# Mutations in a nanobody against a Nocardia NIPSNAP protein

The target is a NIPSNAP protein from Nocardia, or possibly one domain of it: MSAAAVSAAPVHVLDRVILPAERVESWLRAWRRDYLPGAVQRGLRAPHVWRAHHDPDSVELHISWELPGIYEFYGMRGAAAADPAVARFWAETDAIAVARERQVMAVQEEAL

The starting nanobody, numbered sequentially along its chain: QLQLVESGGGLVQAGGSLRLSCTASGSTYLMGWFRQGPGKEREFVASILVSSGLTYYADSVKGRFTISRDNAKNTLYLQMNSLKSEDTAVYYCAADEEPNYGDYYDHWGKGTRVTVSS

The predicted pose of the binder on its target:
């Protein structure tokens, strides 16, 4: 697989956010209000939000996004890094979150 | 700690060209240029993924600006052509030492000023 072919493959972005159970609903309201509209304008598409079990007092949220390729991801990241509202949102998240991380994935192999 | 030092800013007439440099004191994974014009919020200009050389540009500068890197000198460049008054700003170099997929860069330079006169 050439570097150009890899760079053109669709990209999936996964945000994992682990929150105290009592903070999940308010965090999701803030995410929808303060993060999501800008994220869409910067090119993050098709958000899906899943809840995974973590332990009795916390909830692990998985938020998936799509972009057409790795070029679009780094452009989106650049636009996000320039926006102080984005930094504020994540700082507020880090004040209450148990943990968070982001993974960037491209299709390695399609199942039958 | 990674340090980033920009240089090459100055006064240039509209339609002219200018090349900015940013020297990093250590290894980098992703490097980029940002700018902040008078009375404006900071905006993304361009970035380069160090290992692959893949580049990314804001729509406002595509076709006019070129980001590049000299790996031997650990130096990032921004070649700015066909400059417009809207390009007047302080230009900042930013970088990550390690993969960082978050919505921010870990390290920022102090900036170099570019003024585009009519």

Every structure and change in binding described here is predicted by computation rather than measured.

## L30V

Binder L30 rests against target Y74 and R77. How would you rate L30V: helpful, harmful or neutral?

It is predicted to help. V30 only grazes R77, while binder Y105 gains contact with that arginine, so the shorter side chain may let its neighbors fit better. This mutant becomes the template, the best design so far, on which the next mutation is made.

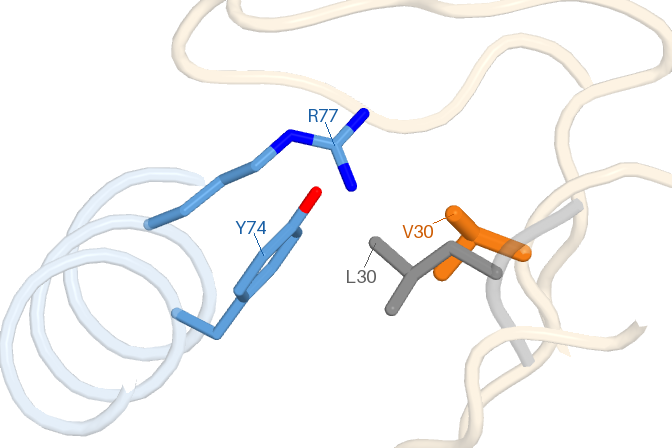
L30V beside target Y74 and R77, with the old side chain gray, the new one orange and target residues blue. These views use one predicted model apiece and draw its polar contacts as dashes; the text counts only contacts that most of the models share.

## D103L

Binder D103 hydrogen-bonds to target Y35 and W90, forms a salt bridge with R102, touches A80 and V86, and pairs backbones with A81. What would you expect D103L to do to binding?

It probably weakens it greatly, and the template stands. The mutant has no reliable modelled placement on the target. Leucine is similar in shape to aspartate, which suggests that the lost charge and hydrogen bonds are responsible.

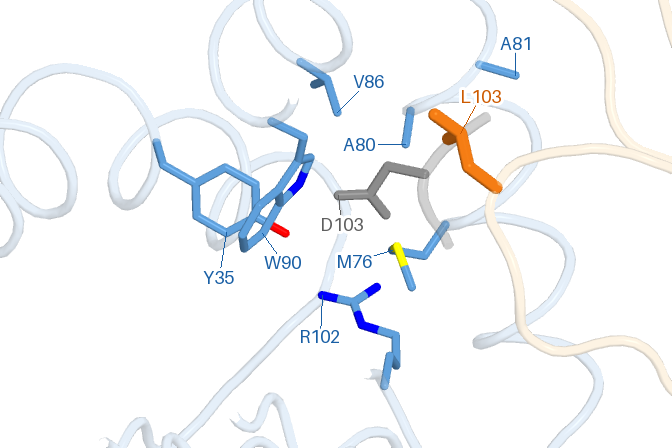
D103L among target Y35, V86, W90 and R102.

## Y56F

Binder Y56 lies against target Y71 and Y74. Is there any binding benefit from Y56F?

Neither benefit nor harm is predicted, so the template keeps Y56. Phenylalanine touches the same tyrosines, suggesting that the hydroxyl adds little.

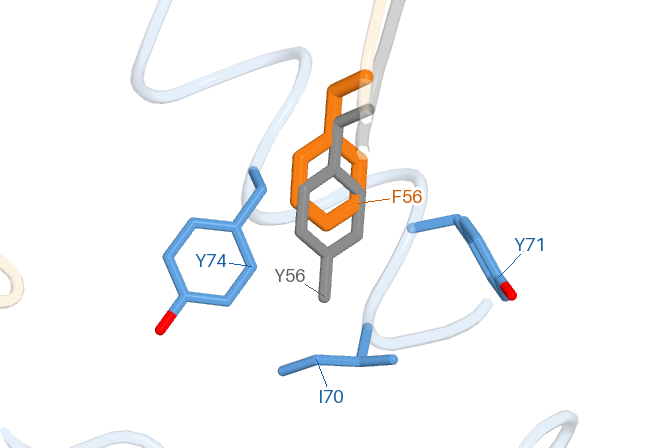
Y56F near target I70, Y71 and Y74.

## D103H

The carboxylate of binder D103 links target Y35, W90 and R102. In the model, does D103H tighten or loosen the complex?

It loosens the modelled complex considerably and is not kept. No convincing arrangement emerges. Histidine can form hydrogen bonds, but it is bulkier and lacks the negative charge that probably suits target R102.

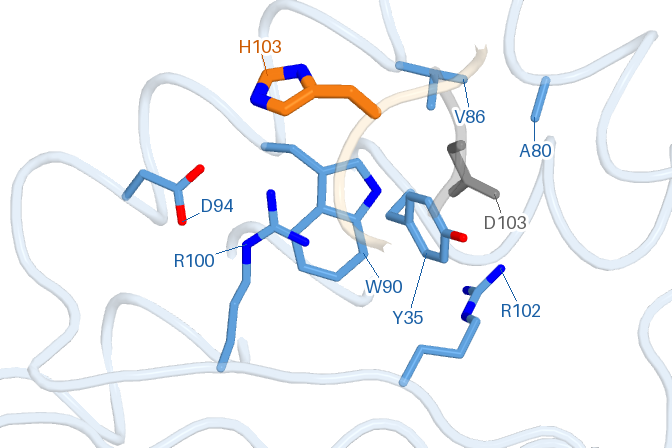
D103H laid onto the template's pose, with target Y35, W90 and R102.

## D103W

Besides its polar bonds, binder D103 fits against target A80 and V86. What happens to binding if we go with D103W?

Predicted binding gets much weaker, so D103 stays. The model cannot place this mutant with confidence. Whatever surface the large indole offers, it apparently cannot replace the carboxylate's bonds.

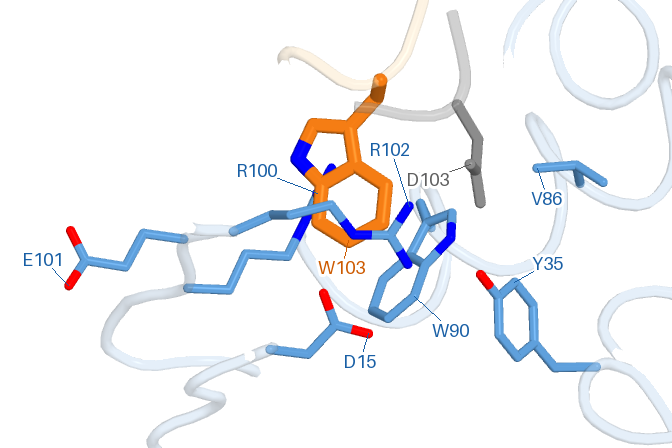
D103W with target Y35, V86, W90 and R102.

## Y105F

Binder Y105 hydrogen-bonds to target R77 and leans on both R77 and A81. What happens to binding in the Y105F mutant?

It likely goes down sharply, and the template is unchanged. The binder's placement becomes uncertain. Only a hydroxyl is removed, so its polar interactions, perhaps including the bond to R77, seem important.

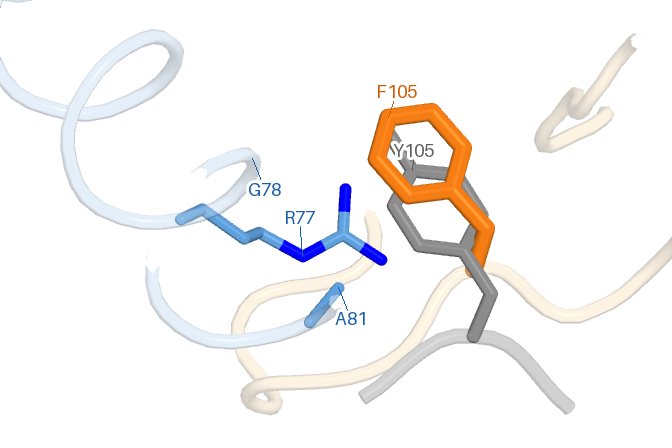
Y105F beside target R77, G78 and A81.

## Y101L

Binder Y101 sits against target F73, R102 and V104, with a backbone hydrogen bond to R102. Does Y101L help, hurt or make no difference?

It hurts badly in the prediction and is dropped. Leucine reaches the same residues plus target Q103, but the backbone bond disappears. The flat ring may fill this surface better and hold the loop in position for that bond.

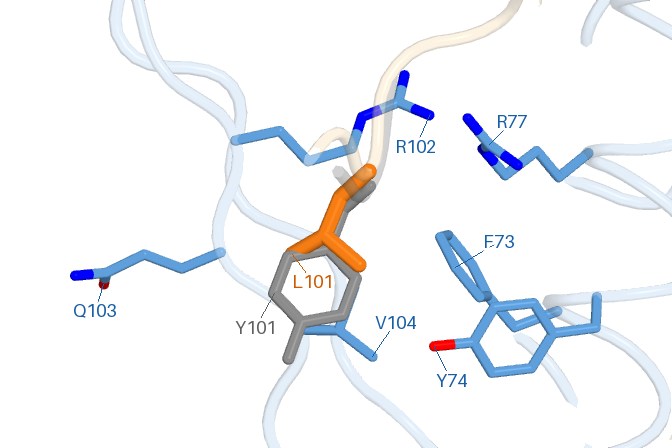
Y101L with target F73, R102, Q103 and V104.

## Y104Q

Binder Y104 engages target R77 through a backbone hydrogen bond. What, if anything, would you expect Y104Q to do to binding strength?

It probably strengthens it, and Q104 joins the template. Glutamine keeps the backbone bond and adds contact with target A87, while binder E41 comes against target P84. A slimmer, flexible side chain may settle more easily along this helix.

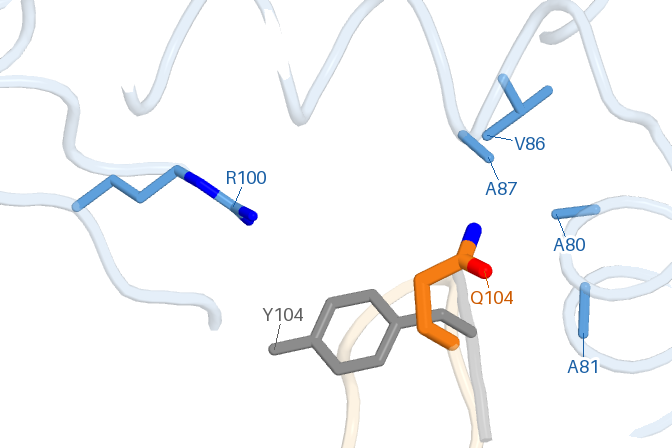
Y104Q near target A80, A81, V86 and A87.

## D96K

Binder D96 forms a salt bridge with target R77. Does D96K bring any binding benefit?

None: it is a severe predicted liability, and D96 is retained. The binder adopts a different pose, with K96 hydrogen-bonded to the backbone of target P68. Reversing the charge removes the salt bridge and probably repels R77 in the original arrangement.

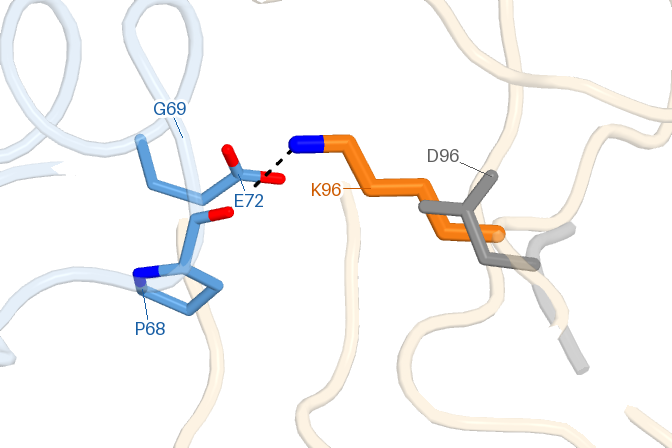
D96K with the old binder laid onto the new pose, near target P68, G69 and E72.

## L54S

Binder L54 touches target Y71. Does L54S tighten or loosen the computed complex?

Neither; modelled binding is about the same, and the template keeps L54. Serine makes no consistent target contact, and binder E41 loses touch with target P84. Both lost contacts therefore appear to matter little.

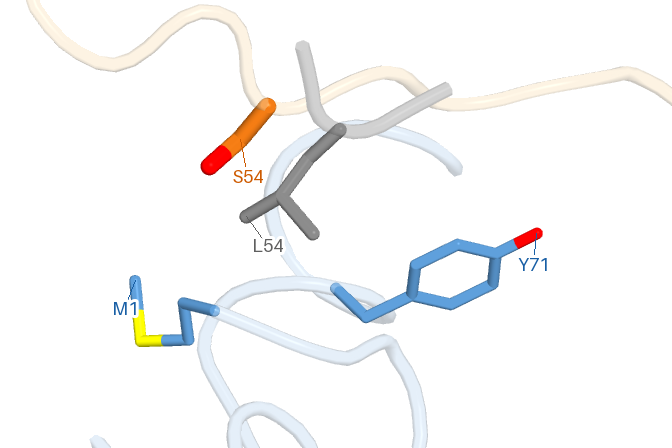
L54S with target M1 and Y71.

## G102W

Binder G102 makes a backbone hydrogen bond to target R77. What happens to binding if we choose G102W?

It is predicted to be roughly unchanged, so glycine stays. Tryptophan preserves the bond and spreads over target D15, W90, R100, E101 and R102. These added contacts bring no evident gain, perhaps because covering charged residues carries its own cost.

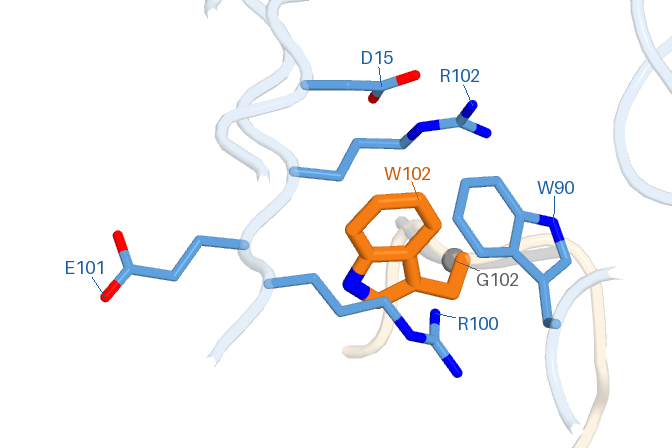
G102W among target D15, W90, R100, E101 and R102.

## Y105F with Q104 in place

In the current template, binder Y105 touches target R77 and A81 but shows no hydrogen bond to either. What happens to binding in this Y105F mutant?

It likely falls steeply again, and Y105 remains. No dependable pose is found. A direct bond to R77 thus cannot be the whole explanation. The hydroxyl might support the binder's own loop, but the contacts do not settle this.

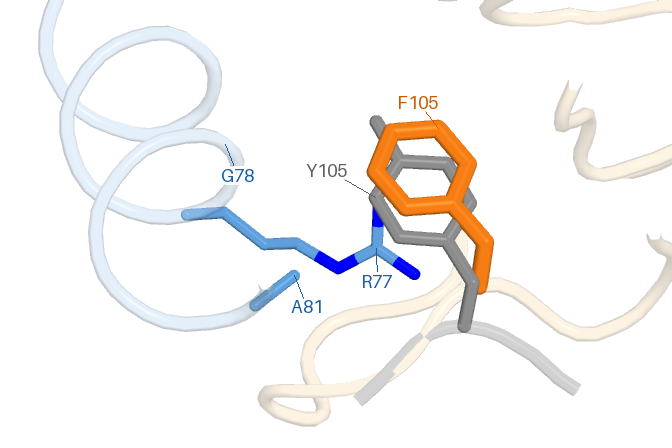
Y105F next to target R77, G78 and A81.

## Y101E

Binder Y101 covers target F73, R102 and V104. Would you rate Y101E as helpful, harmful or neutral?

It is predicted to be very harmful and is set aside. The complex has no well-defined geometry. Although glutamate could in principle pair with target R102, it is probably a poor match for the nonpolar F73 and V104, and like leucine it lacks the ring.

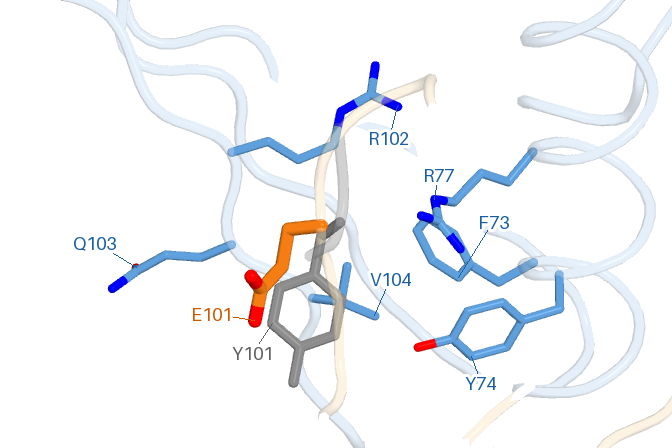
Y101E with target F73, R77, R102 and V104.

## D96L

The negative charge of binder D96 pairs with target R77. What would you expect from D96L?

It probably weakens binding greatly, leaving the template as it is. The model finds no trustworthy pose. Since a neutral residue fails as well as a positive one, losing the salt bridge seems costly even without repulsion.

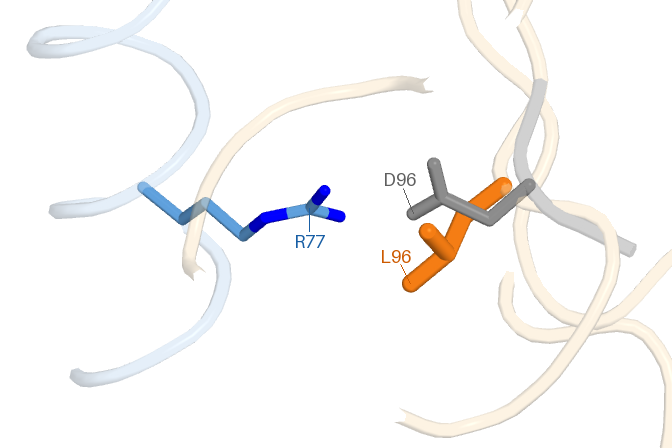
D96L laid onto the template's pose, beside target R77.

## Y56S

In the current template, binder Y56 rests on target G75. Is there any binding benefit from Y56S?

Yes, there is a predicted benefit, and S56 enters the template. Serine hydrogen-bonds to the backbone of target Y71 and G75 and touches Y74, while binder L54 gains contact with target I70. A hydroxyl on a short side chain can probably reach the helix backbone in a way that neither tyrosine nor phenylalanine allows.

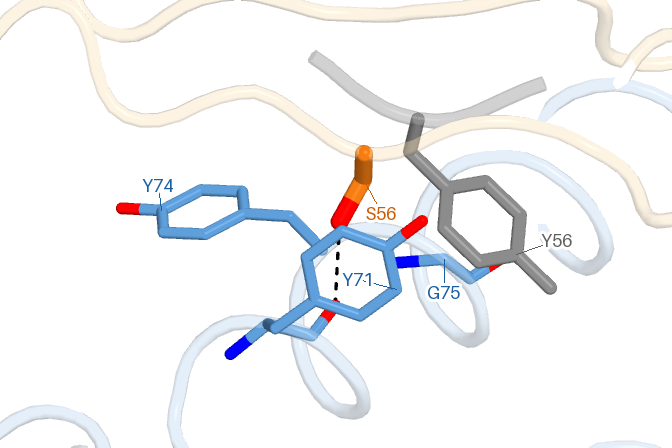
Y56S beside target Y71, Y74 and G75.

## T55W

Binder T55 only brushes target Y71. In the model, does T55W tighten or loosen the complex?

Neither; predicted binding is essentially unchanged, and the mutation is not carried forward. Tryptophan lies against target M1 and Y71, but these contacts may be too peripheral to matter.

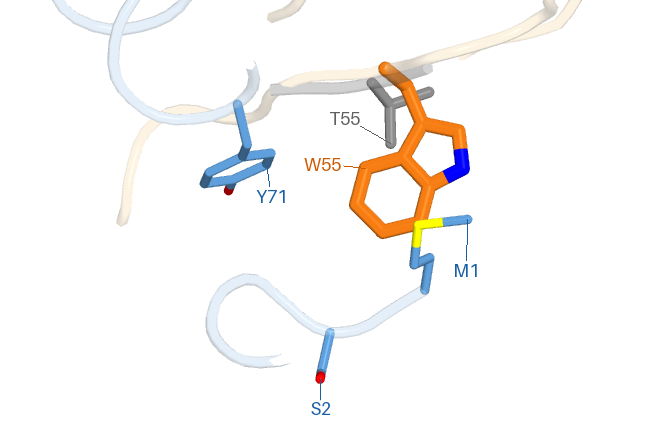
T55W near target M1, S2 and Y71.

## L30V, Y56S and Y104Q together

The best design overall carries these three mutations. Its interface is modelled with confidence, and its predicted binding is far better than that of the starting nanobody.

Its sequence is: QLQLVESGGGLVQAGGSLRLSCTASGSTYVMGWFRQGPGKEREFVASILVSSGLTSYADSVKGRFTISRDNAKNTLYLQMNSLKSEDTAVYYCAADEEPNYGDQYDHWGKGTRVTVSS

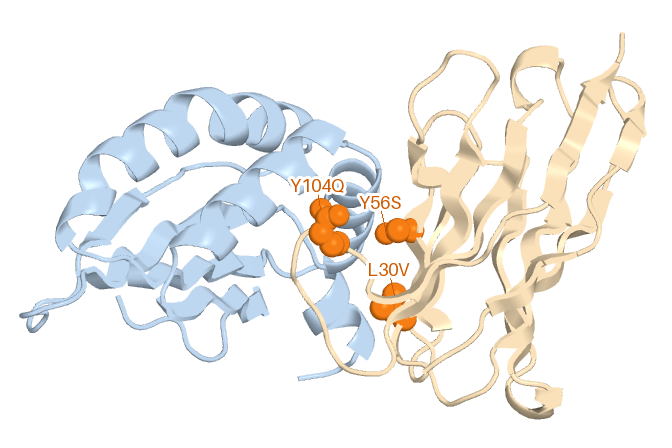
The whole final complex, with the target pale blue, the binder pale orange and the side chains that differ from the start as orange spheres.

## What this target wants from a binder

The predictions favor a binder that engages the target's arginines with acidic side chains. Binder D96 pairs with target R77, while binder D103 pairs with target R102 and hydrogen-bonds to Y35 and W90. They also favor tyrosine at binder position 101, against target F73, R102 and V104, and at binder position 105, against target R77 and A81. Every replacement tried at these four positions is predicted to cost a great deal.

Around that core, the predictions favor smaller side chains than the starting ones: valine at binder position 30, a serine at 56 that reaches the target's backbone, and glutamine at 104. Binder F34, F44 and L49 also lie against the target's helical surface, but their contributions are untested.

The changes to avoid, according to the model, are removing either key aspartate, replacing the ring of binder Y101 and stripping the hydroxyl from binder Y105. Tryptophan at binder position 55 or 102 is tolerated, as is serine at 54, but none offers a predicted gain, so extra contact alone is not enough.